Q: The target is a bacterial surface antigen (D15) domain-containing protein from Bacteroidota.

Target sequence: MKANKIMTEYNRYFPVRGNTDVIAARLSGKFGLGDIAFEQQVTVGNKDIRGYAEGKYRGDGLMALQGEYRYNFNERMGLVGFAGIATIYGSENENFNGMILPGAGIGYRYRAFKTVKFNIGLDAAVGKDDWGIYFRIGEAF

Starting minibinder: EIYYYPDISQDELEDFLENKAEEKLDDFLSTMIESIDDDGNTVYTYYFILMDDDDNVLAVEYKAIDYDDDDDDEPEPYIFEFDGELDLLQ

Backbone model:
């Protein structure tokens, strides 16, 4: 058996403000092993960093770190503020290799039903030369 | 306490992730290793490790095998998309 790709993600959560709010952090890594074809390369995605088009940056490997503060107004409504960085290596575009890709944004969360996990979210984010709007159910991570 | 469950089924994995979503967590680690076995099949090995707010560690190992033949009658393996599957943990 020969491994050719590893993807790993680590999330850590800190309850704050009397357990009303959460500070969340995520470290992700995606690593292609050996000599891989372009269509098999790892891509920077929305869960790695927000503010960039999915797959715009790709290479043999990537690392990304993001943090988020989840502020709750009440039992139904909240805001999130987030920021992160990412970097890639082994891209065929040599200008992308080692580049720091910052991203930051804000989001809104609405709990549609108090008795079930059904949160609706809308995020807006900007990156270095890009941006994104994200509709989601649940949290980014 | 440390609890480790190797080679779980898809249903057991879904129960594990659903129970994680109902608990307060300090940490969650997930790793996927994509491999090619000696028969040319793609094997996806997942490790999910979590620590709750009582310092209990729970870990599971799940494998999905995507067989290299063109037998369309076989069920497709359950393969996690990290972007989507982590939303189940919120």
């Amino acid at each position: 058996m020969k491994a050719n790709k590893i993807m790993t993600e680590y999330n850590r959560y800190f309850p704050v403000r009397g357990n009303t709010d959460v500070i969340a952090a995520r470290l992700s890594g995606k690593f292609g092993l050996g000599d891989i074809a372009f269509e098999q390369q790892v891509t920077v995605g929305n869960k790695d960093i927000r503010g960039y088009a999915e797959g715009k940056y790709r290479g043999d490997g990537l690392m990304a770190l993001q943090g988020e503060y989840r502020y709750n107004f009440n039992e139904r409504m909240g805001l999130v503020g987030f920021a992160g960085i990412a970097t890639i290596y082994g891209s065929e575009n040599e200008n992308f290799n080692g580049m720091i890709l910052p991203g930051a944004g804000i989001g809104y969360r609405y709990r549609a039903f108090k008795t079930v996990k059904f949160n609706i979210g809308l995020d807006a984010a900007v990156g270095k030369d890009d941006w994104g709007i994200y509709f989601r159910i649940g949290e980014a991570f | 306490e440390i609890y480790y469950y190797p080679d779980i089924s898809q249903d057991e994995l879904e129960d594990f992730l659903e129970n994680k979503a109902e608990e307060k967590l300090d940490d969650f680690l997930s790793t996927m290793i994509e491999s090619i076995d000696d028969d040319g099949n793609t094997v996806y090995t997942y490790y999910f490790i979590l620590m709750d707010d009582d310092d209990n560690v729970l870990a599971v190992e799940y494998k999905a095998i995507d067989y290299d033949d063109d037998d369309d009658d076989e069920p497709e393996p359950y393969i996690f998309e990290f972007d989507g599957e982590l939303d189940l943990l919120q």

All structures and binding effects here are computational predictions, with no experimental measurements behind them.

If the binder carries D87S and Q90N, does binding get stronger?

A: No, it is predicted to weaken. In the binder's tail, Asp87 forms a salt bridge with target Lys47, while Gln90 rests against target Glu139 and hydrogen-bonds to the backbone of Phe141. Neither replacement holds a lasting contact, and the pose shifts. Serine lacks the charge and asparagine has less reach, so either could be responsible.

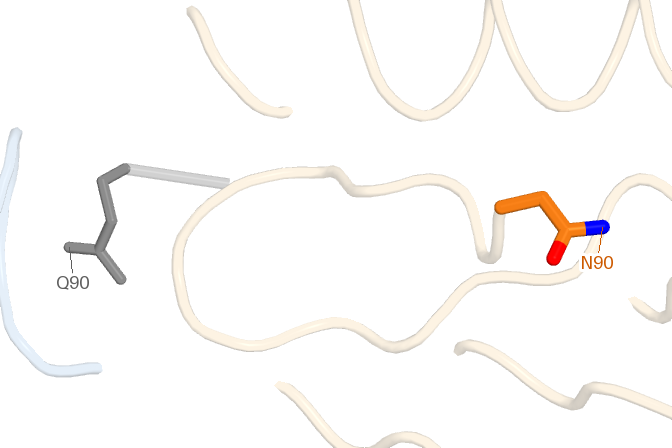
Q90N, with the old binder laid onto the new pose, the old side chain gray and the new one orange; target residues, blue in close-ups, are too distant to appear. Each close-up shows one of several predicted models, with close polar atoms joined by dashes; the discussion ignores those that don't recur across predictions.

Q: Are D53K and L86E an upgrade over the working design?

A: No, a predicted downgrade. Both sit in binder loops. Lys53 gains a hydrogen bond to the backbone of target Tyr13, which Asp53 lacks, but Glu86 loses leucine's slight touch on target Glu9, and the binder moves. An acid near Glu9 may be unwelcome.

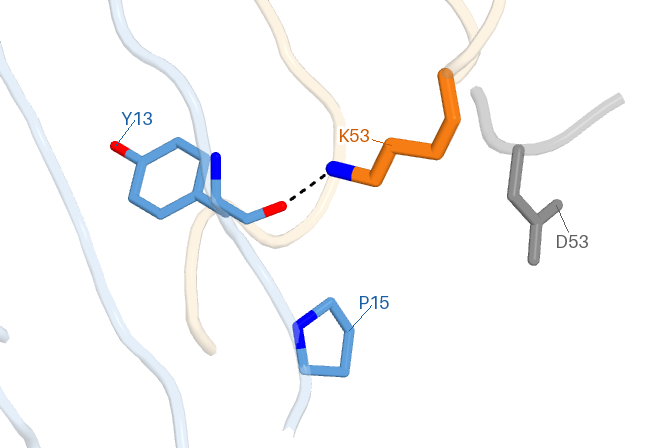
D53K near target Tyr13 and Pro15, with the old binder laid onto the new pose.

Q: True or false: D38Y with F82Y favors binding.

A: False; the prediction is much worse, with no reliable placement of the binder. In the working design, loop residue Asp38 hydrogen-bonds to the backbone of target Met1, and Phe82, in the fourth strand, grazes target Met7 and Glu9. A bulky ring may be a poor substitute for that small hydrogen-bond acceptor.

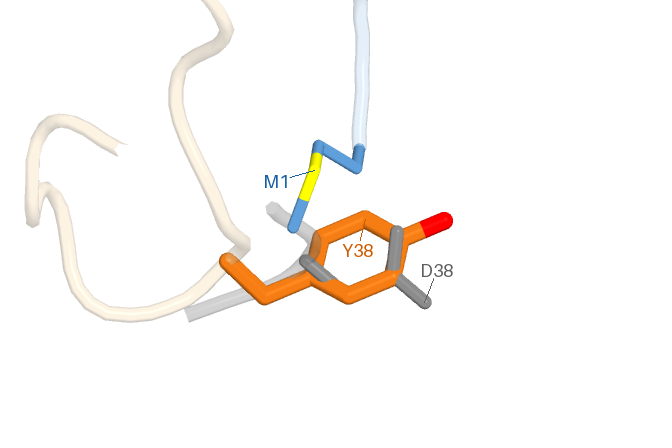
D38Y beside target Met1.

Q: Do L29F and I36M favor or disfavor binding?

A: They disfavor it in the model. Both lie in the binder's first strand, which pairs with a target strand. Phe29 leans on target Tyr10 as leucine does, but position 36 trades its backbone hydrogen bond with target Lys2 for simple packing. Binder Asp38 also loses its bond to Met1, suggesting that this end of the pairing loosens.

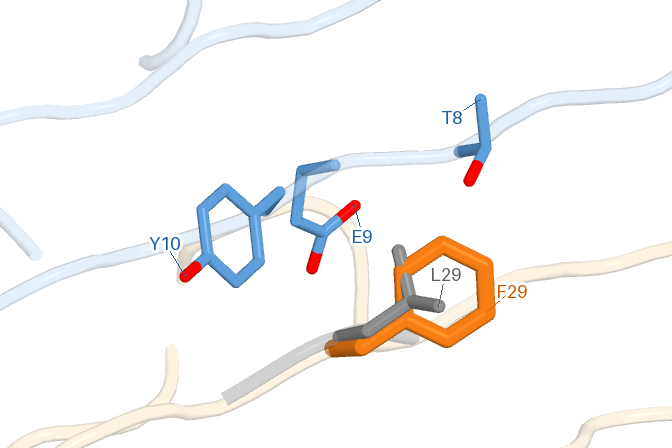
L29F with target Thr8, Glu9 and Tyr10.

Q: Would E22S and I36W strengthen binding?

A: No, it is expected to weaken sharply, and the pose becomes uncertain. Serine removes a helix acid that brushes target Lys117. Tryptophan replaces a strand-friendly, beta-branched residue paired with target Lys2, and its bulk may disturb that pairing.

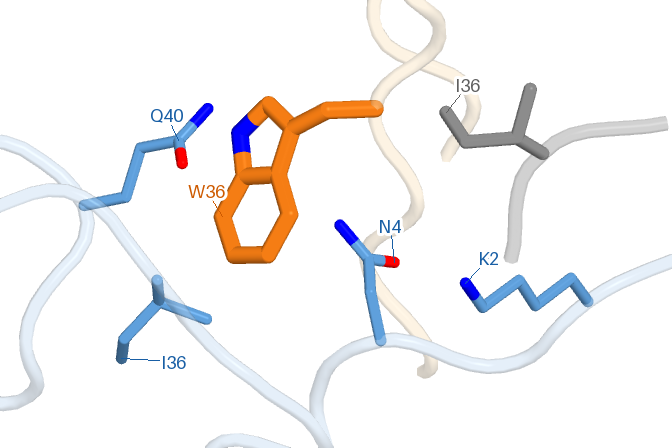
I36W laid onto the earlier pose, with target Lys2, Asn4, Ile36 and Gln40.

Q: Are E22Q and T31R an upgrade?

A: No, a large predicted downgrade, again without a trustworthy pose. Binder Glu22 loses its charge near target Lys117. Thr31, in the pairing strand, nestles against target Thr8 and hydrogen-bonds to it, and a long, charged arginine may fit poorly there.

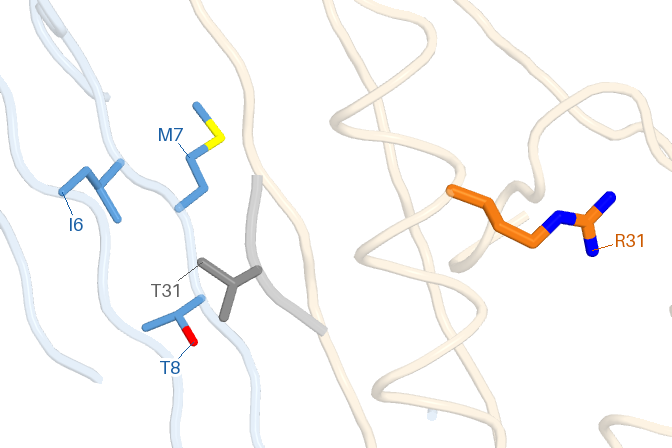
T31R laid onto the earlier pose, with target Ile6, Met7 and Thr8.

Q: True or false: L25V with F82Y favors binding.

A: False; predicted binding is about unchanged. Binder loop position 25 only skims target Tyr13 with either side chain. Tyr82 stays peripheral, lightly meeting target Glu9 and Arg26 instead of Met7 and Glu9. This tolerance points to D38Y as the likelier problem in the earlier pairing with F82Y.

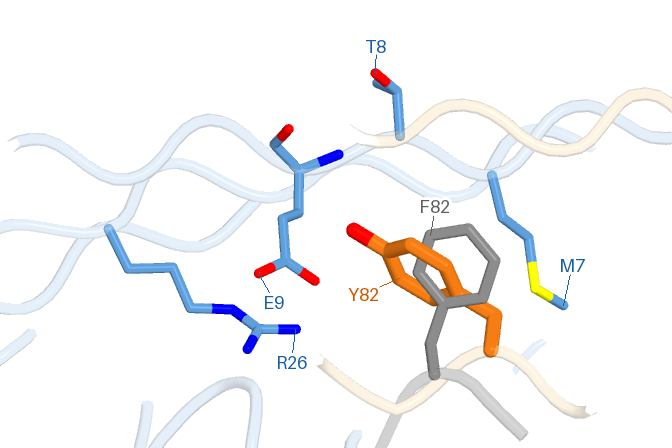
F82Y with target Met7, Thr8, Glu9 and Arg26.

Q: What do E18R and S30I do for binding?

A: They favor it in the prediction, and both enter the working design. In the binder's helix, Glu18 has no stable contact, whereas Arg18 lies against target Phe141, despite the nearby positive charge of target Arg26. Ile30 keeps serine's backbone bonds to target Thr8 and Glu9, and its branched shape suits a strand. Binder Leu25 also gains contact with target Pro15, though packing against Thr8 and Ile6 is lost. Either swap could supply the gain.

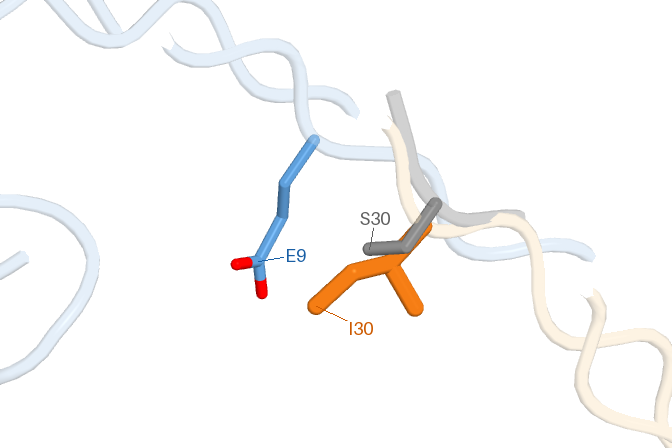
S30I beside target Glu9.

Q: If the binder now carries L29M and S35D, does binding get stronger?

A: No, the model has it weakening. Met29 preserves the contact with target Tyr10, but Asp35 gives up serine's fit against target Met1 and merely grazes Asn4. Aspartate is generally a poor strand former. Binder Arg18 also leaves target Phe141, gaining a salt bridge with Glu9.

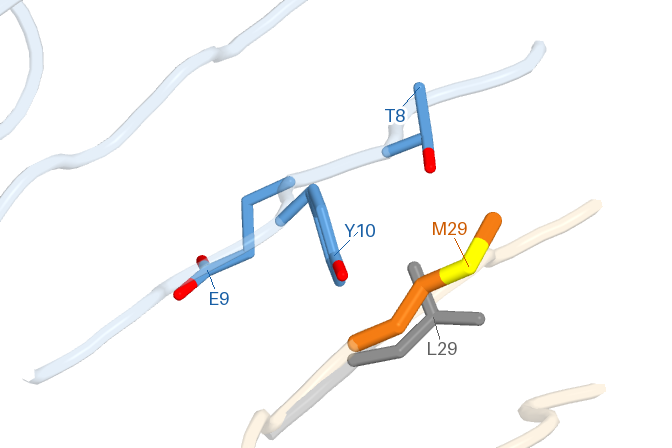
L29M with target Thr8, Glu9 and Tyr10.

Q: Are S35F and D37Y an upgrade?

A: No, a steep computed downgrade. At the end of the binder's pairing strand, Tyr37 makes fuller contact with target Met1 than aspartate does, but Phe35 loses serine's contact there. Farther off, binder Leu25 releases target Tyr13, Pro15 and Val22. The added rings may alter how the whole binder sits.

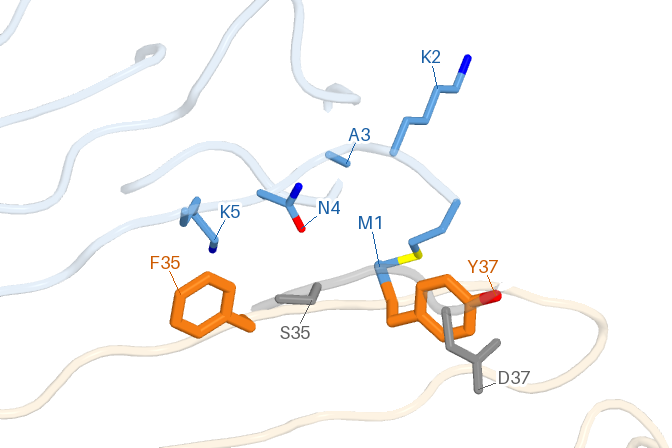
S35F and D37Y with target Met1 through Lys5.

Q: True or false: E22K with D38V favors binding.

A: False; the pair is predicted to disfavor it strongly. In the working design, Glu22 lies against target Tyr13 and forms a salt bridge with Arg70. Lys22 keeps Tyr13 and reaches Phe141, but places a positive charge beside Arg70, a likely penalty. Binder position 38 has only a faint contact with target Met1 either way.

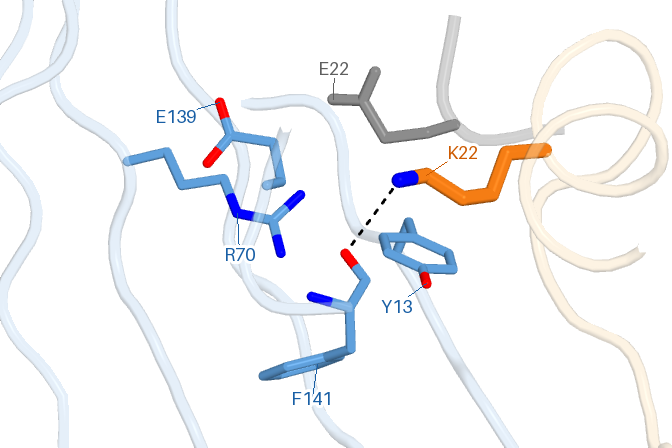
E22K with target Tyr13, Arg70, Glu139 and Phe141.

Q: How do E34L and V43N affect binding?

A: They heavily disfavor it in the model, which finds no dependable pose. Binder Glu34 pairs its backbone with target Asn4 and Lys5 and makes a further hydrogen bond to Asn4, while Val43, in the second strand, cushions target Met1. The swaps put a greasy residue in a polar spot and a polar one in a greasy spot.

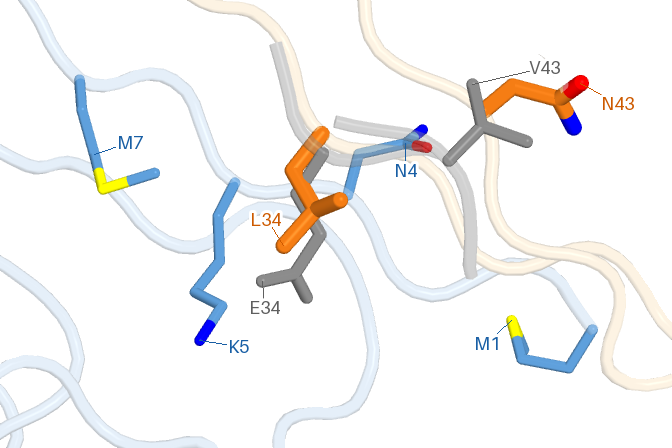
E34L and V43N with target Met1, Asn4, Lys5 and Met7.

Q: Would I36E and M51K tighten binding?

A: No, it is expected to weaken. Binder Glu36 retains the backbone bond to target Lys2, while Lys51, in the second strand, loses methionine's light touch on target Tyr10. Binder Arg18 and Leu25 also lose contact with target Phe141 and Tyr13, respectively. The local changes explain little of this.

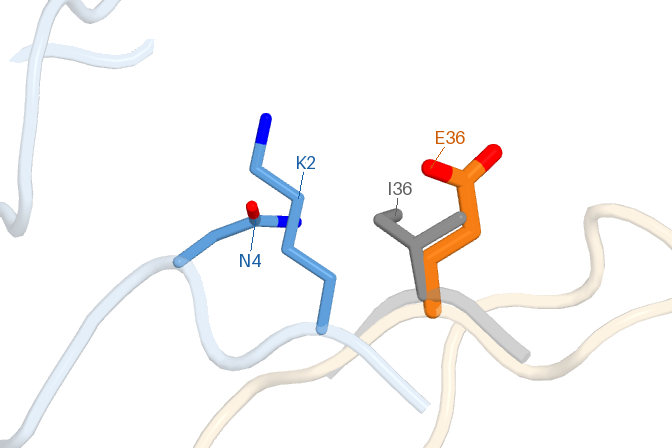
I36E with target Lys2 and Asn4.

Q: Are R18V and F28D an upgrade?

A: No, a major predicted downgrade. Binder Val18 loses arginine's contact with target Phe141. Asp28 keeps the backbone pairing with target Asn11 and adds a hydrogen bond, but brings negative charge near target Glu9. The pose shifts, and binder Glu22 parts from Tyr13 and Arg70. Lost reach and repulsion may both contribute.

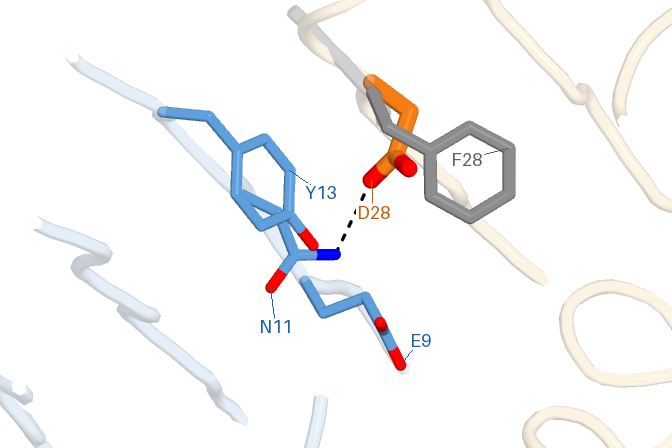
F28D with target Glu9, Asn11 and Tyr13.

Q: True or false: F28K with I36P favors binding.

A: False; predicted binding is far poorer, and the pose is unresolved. These binder positions pair with target Asn11 and Lys2, near opposite ends of the strand. Proline lacks a backbone NH and disrupts strands, making it a plausible cause, though losing the ring of Phe28 may matter too.

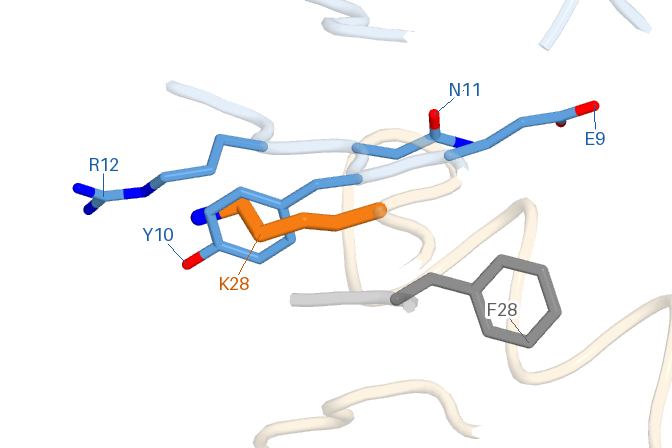
F28K laid onto the earlier pose, with target Glu9 through Arg12.

Q: Do L25V and I33V favor or disfavor binding?

A: They strongly disfavor it in the prediction. Binder position 33 stays in slight contact with target Ala3, Lys5 and Ile6. Leu25, however, now sits against target Tyr13, Pro15 and Val22, and the shorter valine loses them all. L25V was tolerated when this position was peripheral, so its cost seems to depend on the surrounding design.

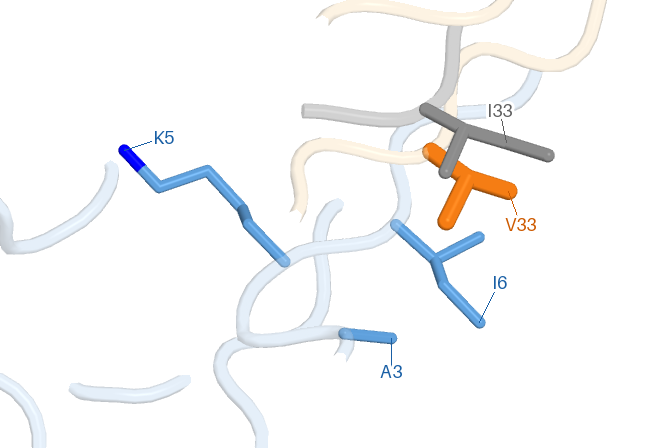
I33V with target Ala3, Lys5 and Ile6.

Q: If the binder carries E22D and F28M, does binding get stronger?

A: No, it is predicted to weaken greatly. Binder Met28 keeps the backbone bond to target Asn11. Asp22 retains its charge yet loses target Tyr13 and Arg70, suggesting that glutamate's length matters too. Binder Arg18 and Leu25 also lose packing.

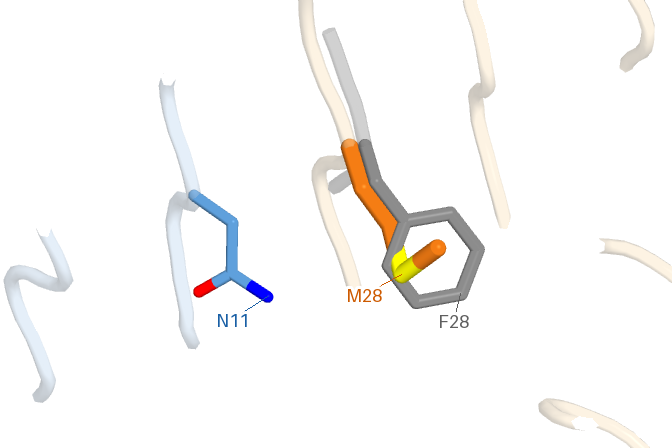
F28M beside target Asn11.

Q: Are Y4D and T31I an upgrade?

A: Yes, a predicted upgrade, and both are kept. Binder loop position 4 has no lasting target contact before or after. Ile31 gives up threonine's hydrogen bond to target Thr8 and just brushes Met7. Binder Ile30 loses its bond to Thr8, while Arg18 gains a salt bridge with target Glu9. That bridge also appears in poorer variants, so the contacts leave the gain unexplained; isoleucine may steady the strand.

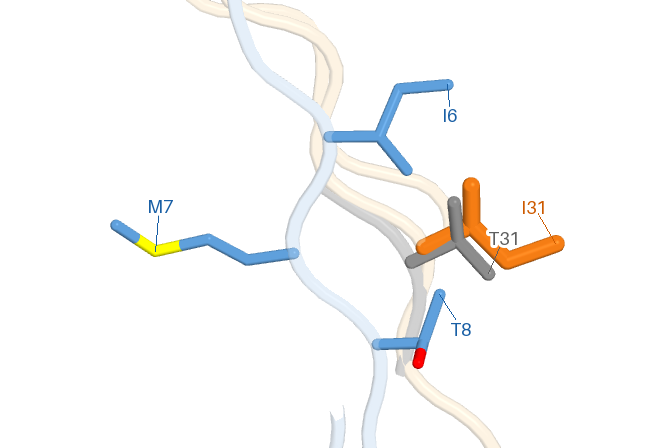
T31I with target Ile6, Met7 and Thr8.

Q: Which design is best overall?

A: The one carrying Y4D, E18R, S30I and T31I. Its predicted binding is far better than the start's, with a confidently modelled interface.

Final sequence: EIYDYPDISQDELEDFLRNKAEEKLDDFLIIMIESIDDDGNTVYTYYFILMDDDDNVLAVEYKAIDYDDDDDDEPEPYIFEFDGELDLLQ

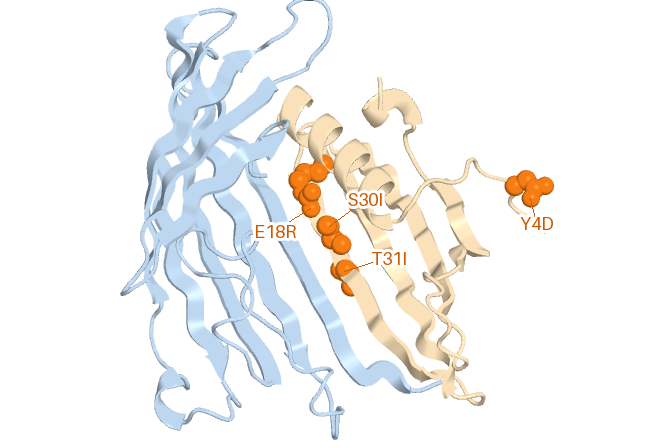
The final complex, with the target pale blue, the binder pale orange and the changed side chains as orange spheres.

Q: What does this target want from a binder?

A: The predictions favor an unbroken strand, with binder positions 28, 30, 32, 34 and 36 pairing along the target from Asn11 to Lys2. The best design has isoleucine at 30, 31 and 36, phenylalanine at 28, and methionine at 32 against target Met7. Leu29 covers target Tyr10, acidic Asp27 meets Arg12, polar Glu34 meets Asn4, and small Ser35 joins Val43 against Met1.

Beside the strand, they favor long side chains: Arg18 reaching target Phe141 and Glu9, Glu22 reaching Tyr13, Arg70 and Lys117, and hydrophobic Leu25 against Tyr13, Pro15 and Val22.

They argue against shortening those side chains, removing the negative charge at 22, placing an acid near target Glu9, or putting proline in the strand or large rings around binder positions 35 to 38. Because the swaps come in pairs, each of these preferences is an inference.